# Editing a nanobody against a DUF3224 domain-containing protein

The target is a DUF3224 domain-containing protein from Pseudoalteromonas.

Target sequence: MKWQGEFQITDWQEQTRESNVVLAGGKLTTAVVKHVYQGDIIGSGELQYSMAYDAEGSAHFSGIELIQMELGAQTHILVLSHKGKFSQGVAGSEFEVVACEPTHSILGAHGTFTSGEGGTAKYCLEKRS

Starting nanobody, numbered sequentially rather than by an antibody scheme: QVQLVESGGGSVQAGGSLRLSCAASGVTGNLFEMGWFRQAPGKQREFVAAIIGIGGPAYYADSVKGRFTITRDNAKNTMYLQMDSLKPEDTAVYYCNARVGTGSYTSEDYWGQGTQVTVSS

The two are predicted to dock like this:
Amino acid sequence: MKWQGEFQITDWQEQTRESNVVLAGGKLTTAVVKHVYQGDIIGSGELQYSMAYDAEGSAHFSGIELIQMELGAQTHILVLSHKGKFSQGVAGSEFEVVACEPTHSILGAHGTFTSGEGGTAKYCLEKRS
Amino acid sequence: QVQLVESGGGSVQAGGSLRLSCAASGVTGNLFEMGWFRQAPGKQREFVAAIIGIGGPAYYADSVKGRFTITRDNAKNTMYLQMDSLKPEDTAVYYCNARVGTGSYTSEDYWGQGTQVTVSS
Repeated sequence: MKWQGEFQITDWQEQTRESNVVLAGGKLTTAVVKHVYQGDIIGSGELQYSMAYDAEGSAHFSGIELIQMELGAQTHILVLSHKGKFSQGVAGSEFEVVACEPTHSILGAHGTFTSGEGGTAKYCLEKRS
Repeated sequence: QVQLVESGGGSVQAGGSLRLSCAASGVTGNLFEMGWFRQAPGKQREFVAAIIGIGGPAYYADSVKGRFTITRDNAKNTMYLQMDSLKPEDTAVYYCNARVGTGSYTSEDYWGQGTQVTVSS
């Protein structure tokens, strides 16, 4: 089973995280990012990142996303666990659907997204039984 | 209302450099993304570069990677585009773009009036 499409970033609120650790030109942040999904997933998502930037502006991040997936008259709440990085002008994430309520066959799917232009990204999820 | 003012355009010989600025004012929402687009005569407007958030993942069109660098001063709501190794095909009107979140799943786009960049051979 496979799900694919795009999302658009519609909000990004980010704050520097205070730390007693001295970082050589880098920084730690937290971000709340909102997505609008199109394609095989239709709905909206809110992702909470922890971000670690190096001095060059590349970053490692991890976070939890809540997606409200609309399927006809029914909404499924998906929880995605993300791990990703931003490097060389491209953000990418690997993630898993770790919860889904009400349950749906997408639960346990693994996926990726890769950033495009203007705050867009392409996603693909797969599940092997 | 949000206003974007570009500056720093001009004429330069091929291989030269220019630095564009875009200052945003009147922002009442979350200005979460700033970017540059360009339009050459007789062509469609094309994406150049964008920067998101305060830590700023930066995205570039393939045609400018390695030559252009986008940065943002969050305290001033001002974005900069450093353009190095300029080529005649970089000749265009450069437009600043800003996206402002509404605190929901919608955002608003704002555009500057544009600044001319001319690169002679």

All structures and outcomes here are computed predictions, not measurements.

## Trial 1: Y105L

Our model suggests that Y105L greatly hinders recognition of the target. In the incumbent, the best design so far, Tyr105 of CDR3 lies against the target's strand residues Lys34, Val36 and Ser44. With leucine, the binder cannot be placed reliably. A branched side chain may cover this surface less well than a flat ring.

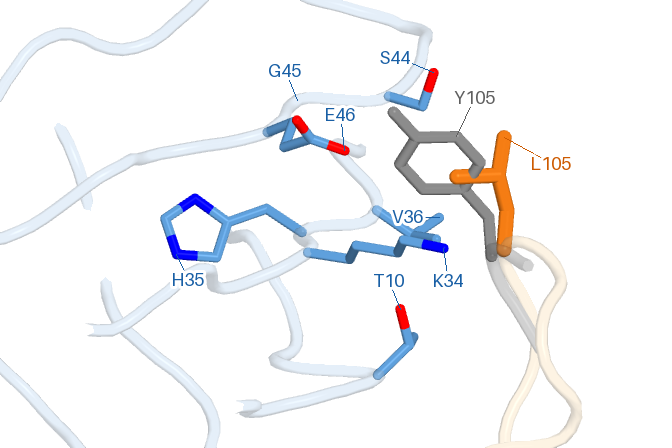
Y105L near target Lys34, Val36 and Ser44, with the old side chain gray, the new one orange and target residues blue. Throughout, dashed lines are the polar contacts of just the one model drawn; the description keeps to bonds found in a majority of the models.

## Trial 2: F32Y and S104W

For the F32Y/S104W variant, binding probably deteriorates sharply. Phe32 of CDR1 rests along the target strand from Ile9 to Trp12, while Ser104 of CDR3 only grazes target Thr10 and Lys34. Both replacements add bulk, and the predicted complex becomes uncertain. This trial alone cannot separate their effects, and the incumbent stands.

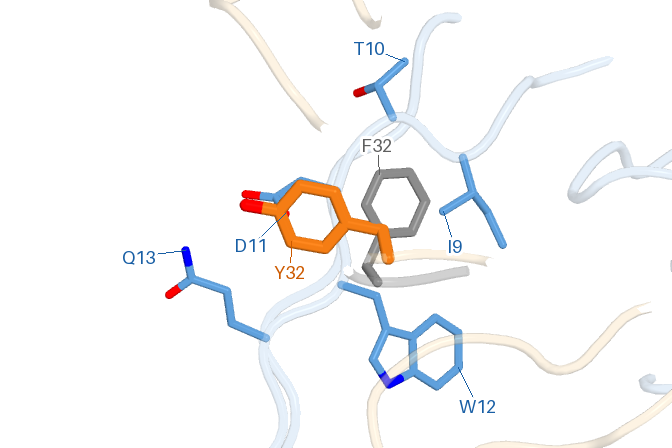
F32Y, laid onto the earlier design's pose, beside target Ile9 to Gln13.

## Trial 3: Y59N

As a result of Y59N, predicted affinity is neither gained nor lost. Tyr59 of CDR2 contacts target Phe86 and Ser115, whereas the smaller asparagine meets target Gly89. The ring appears dispensable here, but removing it brings no advantage, so the edit is not kept.

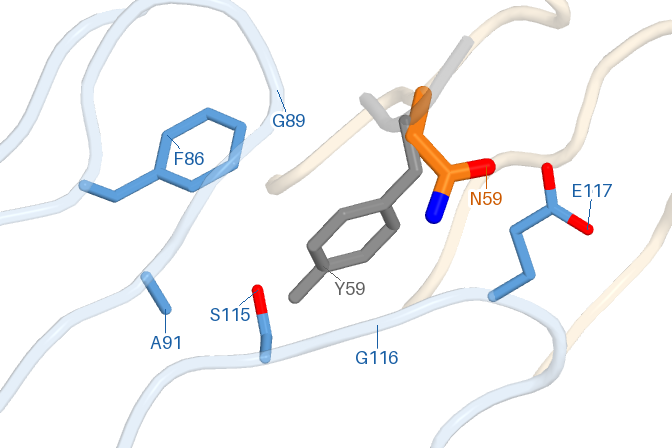
Y59N near target Phe86, Gly89 and Ser115.

## Trial 4: F32Y

If F32Y alone is applied, binding is expected to stay flat. Tyrosine preserves the contacts with target Ile9 to Trp12 and adds a hydrogen bond to the Ile9 backbone. The binder's Arg99 loses its own bond to that backbone, so the changes may cancel. The incumbent remains, and the loss in trial 2 now points to S104W, alone or in combination.

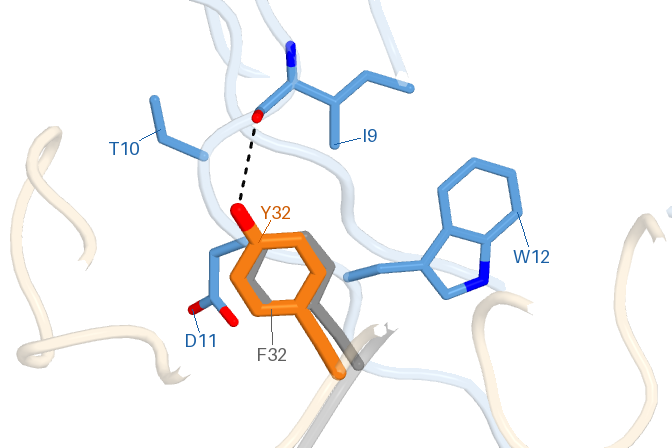
F32Y beside target Ile9, Thr10, Asp11 and Trp12.

## Trial 5: G55E

Our model suggests that G55E has little effect on recognition. The backbone of Gly55 in CDR2 hydrogen-bonds to target Glu14. Glutamate instead leans against Glu14 and forms a salt bridge and a backbone hydrogen bond with target Lys27, while the binder's Gly56 takes over the bond to Glu14. The cost of burying charge near another acid may offset the salt bridge. Gly55 stays.

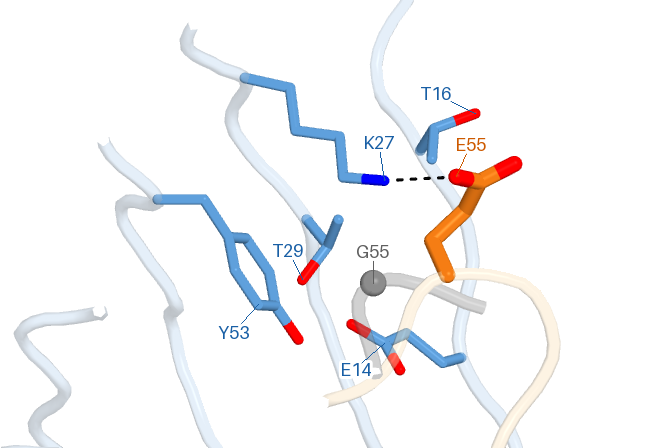
G55E near target Glu14 and Lys27.

## Trial 6: Y105R and S107G

For the Y105R/S107G variant, binding probably deteriorates severely, and no dependable arrangement emerges. Arginine replaces the ring beside target Lys34 with a like charge, while glycine removes the side chain touching target Thr10 and may loosen CDR3. Either could contribute, and neither is retained.

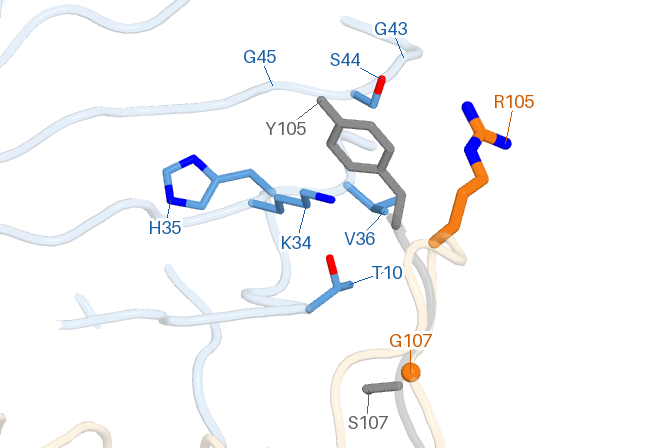
Y105R and S107G near target Thr10, Lys34, Val36 and Ser44.

## Trial 7: G56F

As a result of G56F, affinity is predicted to be lost. Gly56 of CDR2 makes only marginal contact with target Tyr53, so lost contacts hardly explain why the variant's placement is uncertain. The loop may need glycine's backbone freedom or lack room for a ring. The incumbent holds.

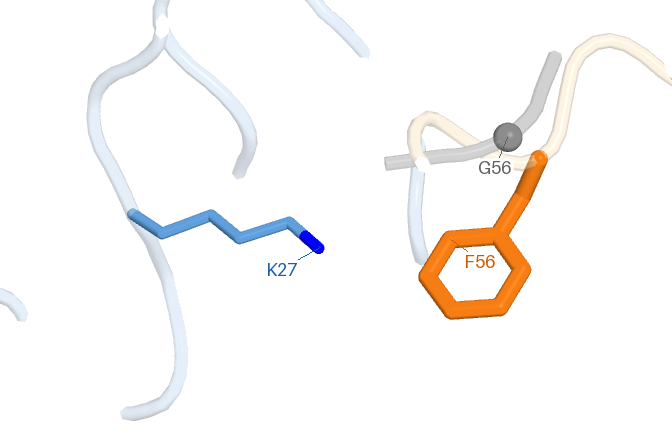
G56F near target Lys27.

## Trial 8: Y59S

If Y59S is applied, binding is expected to remain level. Like asparagine, serine gives up target Phe86 and Ser115 and touches Gly89. This supports the inference that the tyrosine contributes little on balance, though it stays in the incumbent.

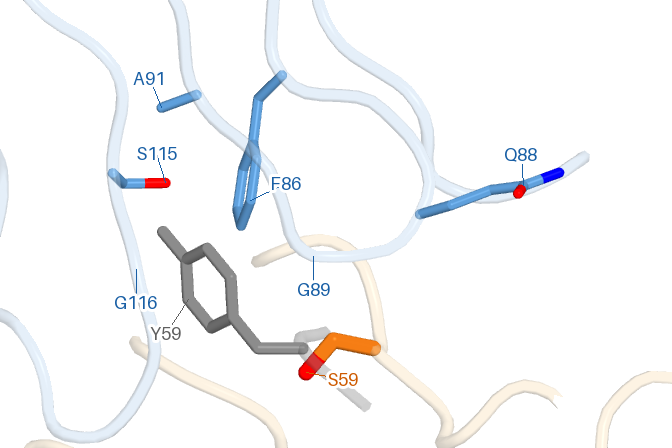
Y59S near target Phe86, Gly89 and Ser115.

## Trial 9: Y105G

Our model suggests that Y105G hinders recognition. Glycine leaves no side chain to cover target Lys34, Val36 and Ser44, and the binding geometry becomes doubtful. The ring again seems useful and is retained. The contacts do not explain why glycine costs less than leucine.

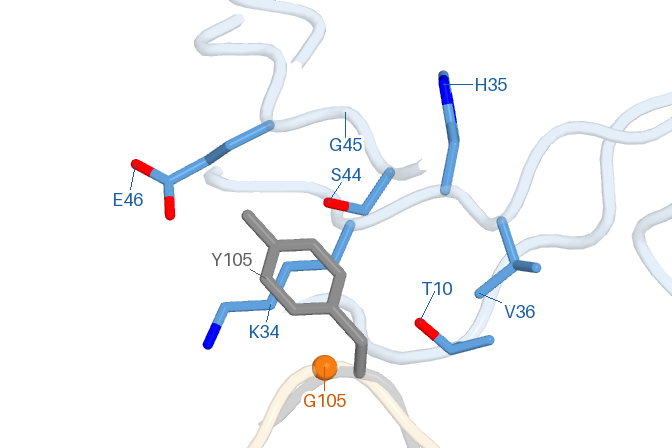
Y105G opposite target Lys34, Val36 and Ser44.

## Trial 10: E33N

For the E33N variant, binding probably deteriorates a great deal. Glu33 of CDR1 merely brushes the target's loop residues Gly118 and Gly119, yet the shorter, neutral asparagine leaves the complex without a trustworthy model. Such light contact does not account for the loss, although glutamate might support the binder's own loops. Glu33 is kept.

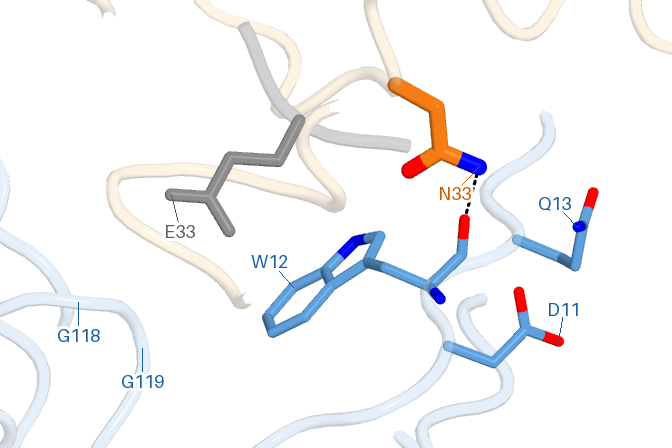
E33N near target Gly118 and Gly119.

## Trial 11: I54R

As a result of I54R, predicted affinity falls. Ile54 of CDR2 sits against target Glu14 and Gln15, and its backbone hydrogen-bonds to target Glu14 and Lys27. Arginine might in principle pair with the glutamate, but no reliable complex results. A compact nonpolar side chain may seat this backbone better, and isoleucine remains.

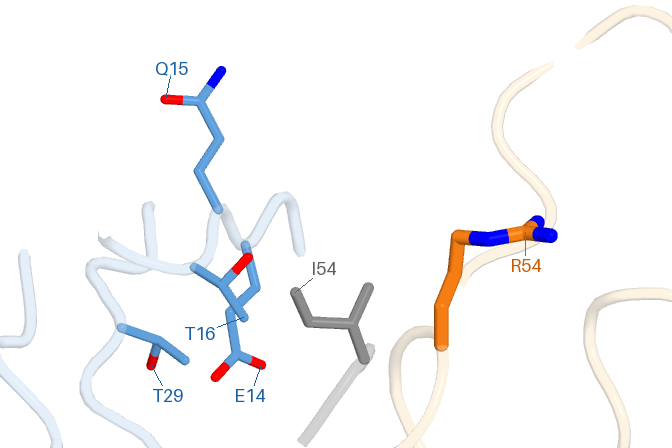
I54R near target Glu14, Gln15 and Thr16.

## Trial 12: P57W and A58Y

If P57W and A58Y are applied together, binding is predicted to go up greatly. Pro57 of CDR2 touches target Trp12, Tyr53 and Phe86. Tryptophan keeps these partners, extends to Tyr49, Met51, Phe61 and Ala91, and hydrogen-bonds to Tyr53. Its broad ring plausibly fills an aromatic, hydrophobic patch that proline only partly covers.

The binder's Ala58 scarcely reaches target Phe86 and Gly89, whereas tyrosine lies against both and against Gln88. The binder's Tyr105 also gains a backbone hydrogen bond to target Thr10. The credit belongs to the pair, and both edits enter the new incumbent.

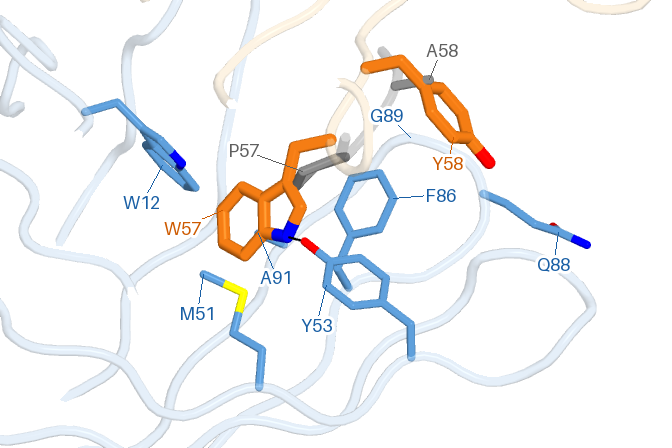
P57W and A58Y among target Trp12, Met51, Tyr53, Phe86, Gln88 and Gly89.

## Trial 13: Y59N

Our model suggests that Y59N now enhances recognition. Beside Trp57 and Tyr58, the binder's Tyr59 only skims the target. Asparagine contacts target Gly89 and Glu117 and hydrogen-bonds to the Gly118 backbone, while the binder's Glu33 settles against Gly118. The binder loses Ile52's contact with target Ile9 and Gly103's backbone bond to target Lys34.

The same edit was neutral in trial 3, so the remodelled CDR2 probably positions the small amide to reach the target backbone. Y59N joins the incumbent.

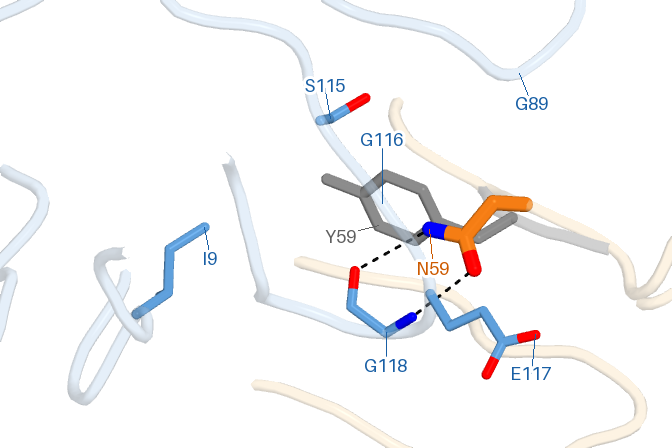
Y59N near target Gly89, Glu117 and Gly118.

## Trial 14: F32Y and G101K

For the F32Y/G101K variant, binding probably deteriorates. Tyr32 again adds a hydrogen bond to the target's Ile9 backbone. In CDR3, Gly101 lightly touches target Thr10 and Asp11; lysine forms a salt bridge with Asp11 but approaches the positive target Lys34.

The binder's Glu33 gains a bond to the target's Gly119 backbone, but its Tyr105 and Ser107 both lose hold of Thr10. Since F32Y was neutral in an earlier background, lysine is the likelier cause, though it is not tested alone. Neither edit is kept.

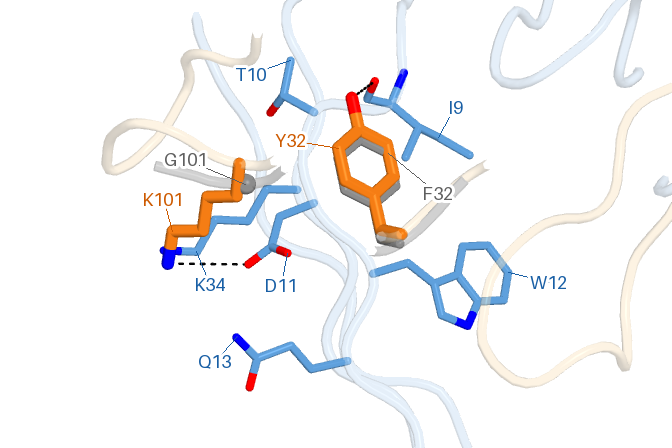
F32Y and G101K near target Ile9, Thr10, Asp11 and Lys34.

## Trial 15: N30L and G101L

As a result of N30L and G101L, much predicted affinity is lost, and the binder's position becomes uncertain. Asn30 of CDR1 hydrogen-bonds to target Asp11 and the Trp12 backbone, which a leucine side chain cannot do. Leu101 may also crowd target Thr10 and Asp11. Their shares of the loss are unknown, and the incumbent stands.

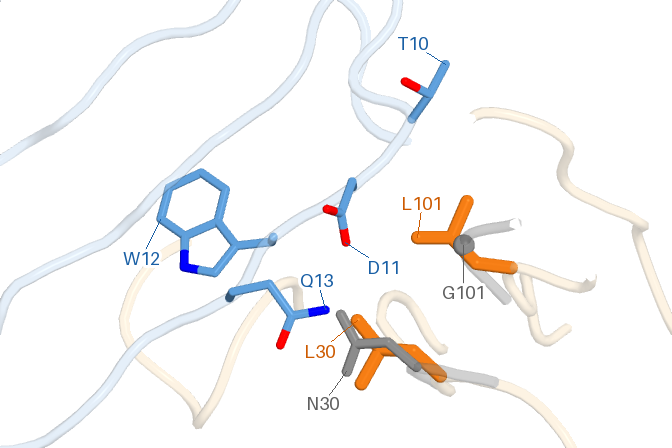
N30L and G101L near target Thr10, Asp11 and Trp12.

## Trial 16: F32V and S104K

If F32V and S104K are applied, binding is expected to go down. Valine keeps target Ile9 to Asp11 but no longer reaches Trp12. Where Ser104 had faint contact with target Lys34, lysine makes a backbone hydrogen bond, though it also brings a like charge.

The binder gains bonds from Glu33 and Asn59 to the backbones of target Gly119 and Gly116, respectively, and a contact from Ile52 to target Gly118. These apparently fail to compensate for the missing ring, the added charge or both. The pair is dropped.

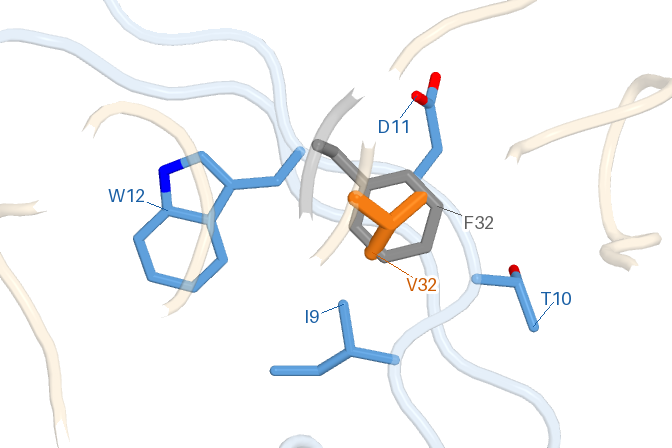
F32V beside target Ile9 to Trp12.

## Trial 17: Y58R

Our model suggests that Y58R hinders recognition. The incumbent's Tyr58 rests against target Phe86 and Gly89, which arginine hardly reaches. New contacts from the binder's Asn30 to target Gln13 and Ile52 to target Gly118 do not offset this. An aromatic face appears to suit the site better than a flexible, charged chain, so Tyr58 stays.

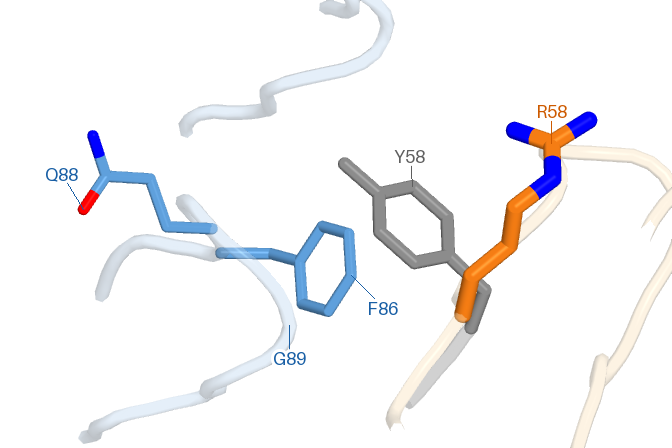
Y58R near target Phe86, Gln88 and Gly89.

## Trial 18: N30S and Y105T

For the N30S/Y105T variant, binding probably deteriorates. Serine keeps Asn30's hydrogen bond to target Asp11 but loses the one to the Trp12 backbone. Threonine keeps Tyr105's contact with target Ser44 but loses Lys34 and the backbone bond to Thr10. Both smaller residues give something up, so either may be responsible. The incumbent is unchanged.

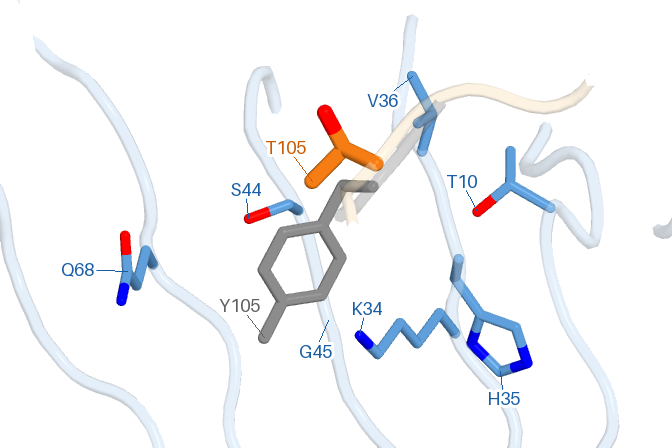
Y105T near target Thr10, Lys34 and Ser44.

## What this target wants from a binder

The best design overall comes from trial 13 and carries P57W, A58Y and Y59N. Its interface is modelled with confidence, and its predicted binding far exceeds that of the start.

Final sequence: QVQLVESGGGSVQAGGSLRLSCAASGVTGNLFEMGWFRQAPGKQREFVAAIIGIGGWYNYADSVKGRFTITRDNAKNTMYLQMDSLKPEDTAVYYCNARVGTGSYTSEDYWGQGTQVTVSS

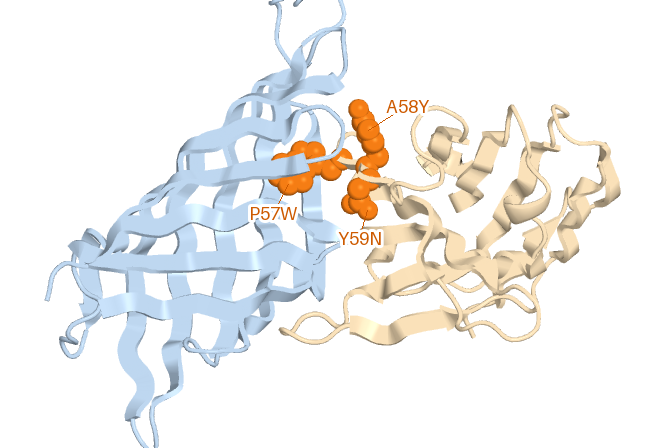
The final complex, with the target pale blue, the binder pale orange and side chains that differ from the start as orange spheres.

The predictions favor large aromatic residues in CDR2: Trp57 against the target's hydrophobic patch around Trp12, Tyr53 and Phe86, and Tyr58 against target Phe86 and Gly89. With that pair present, they favor a small amide at binder position 59 that can bond to the target's Gly118 backbone.

Along the target strand from Ile9 to Trp12, they support keeping the binder's hydrogen-bonding Asn30 and a ring at position 32, although the losses there come from paired edits. They also favor Tyr105 over target Lys34 and Ser44, and nonpolar Ile54 beside target Glu14. The binder's Phe47, Ile52 and Arg99 make contacts too, but are untested.

The predictions discourage replacing the binder's Glu33 with asparagine or Gly56 with phenylalanine, despite their light initial contacts. Arginine is disfavored at positions 54 and 58. More tentatively, the advice is to avoid bulk at positions 101 and 104 and positive charge near target Lys34, even where it offers a salt bridge.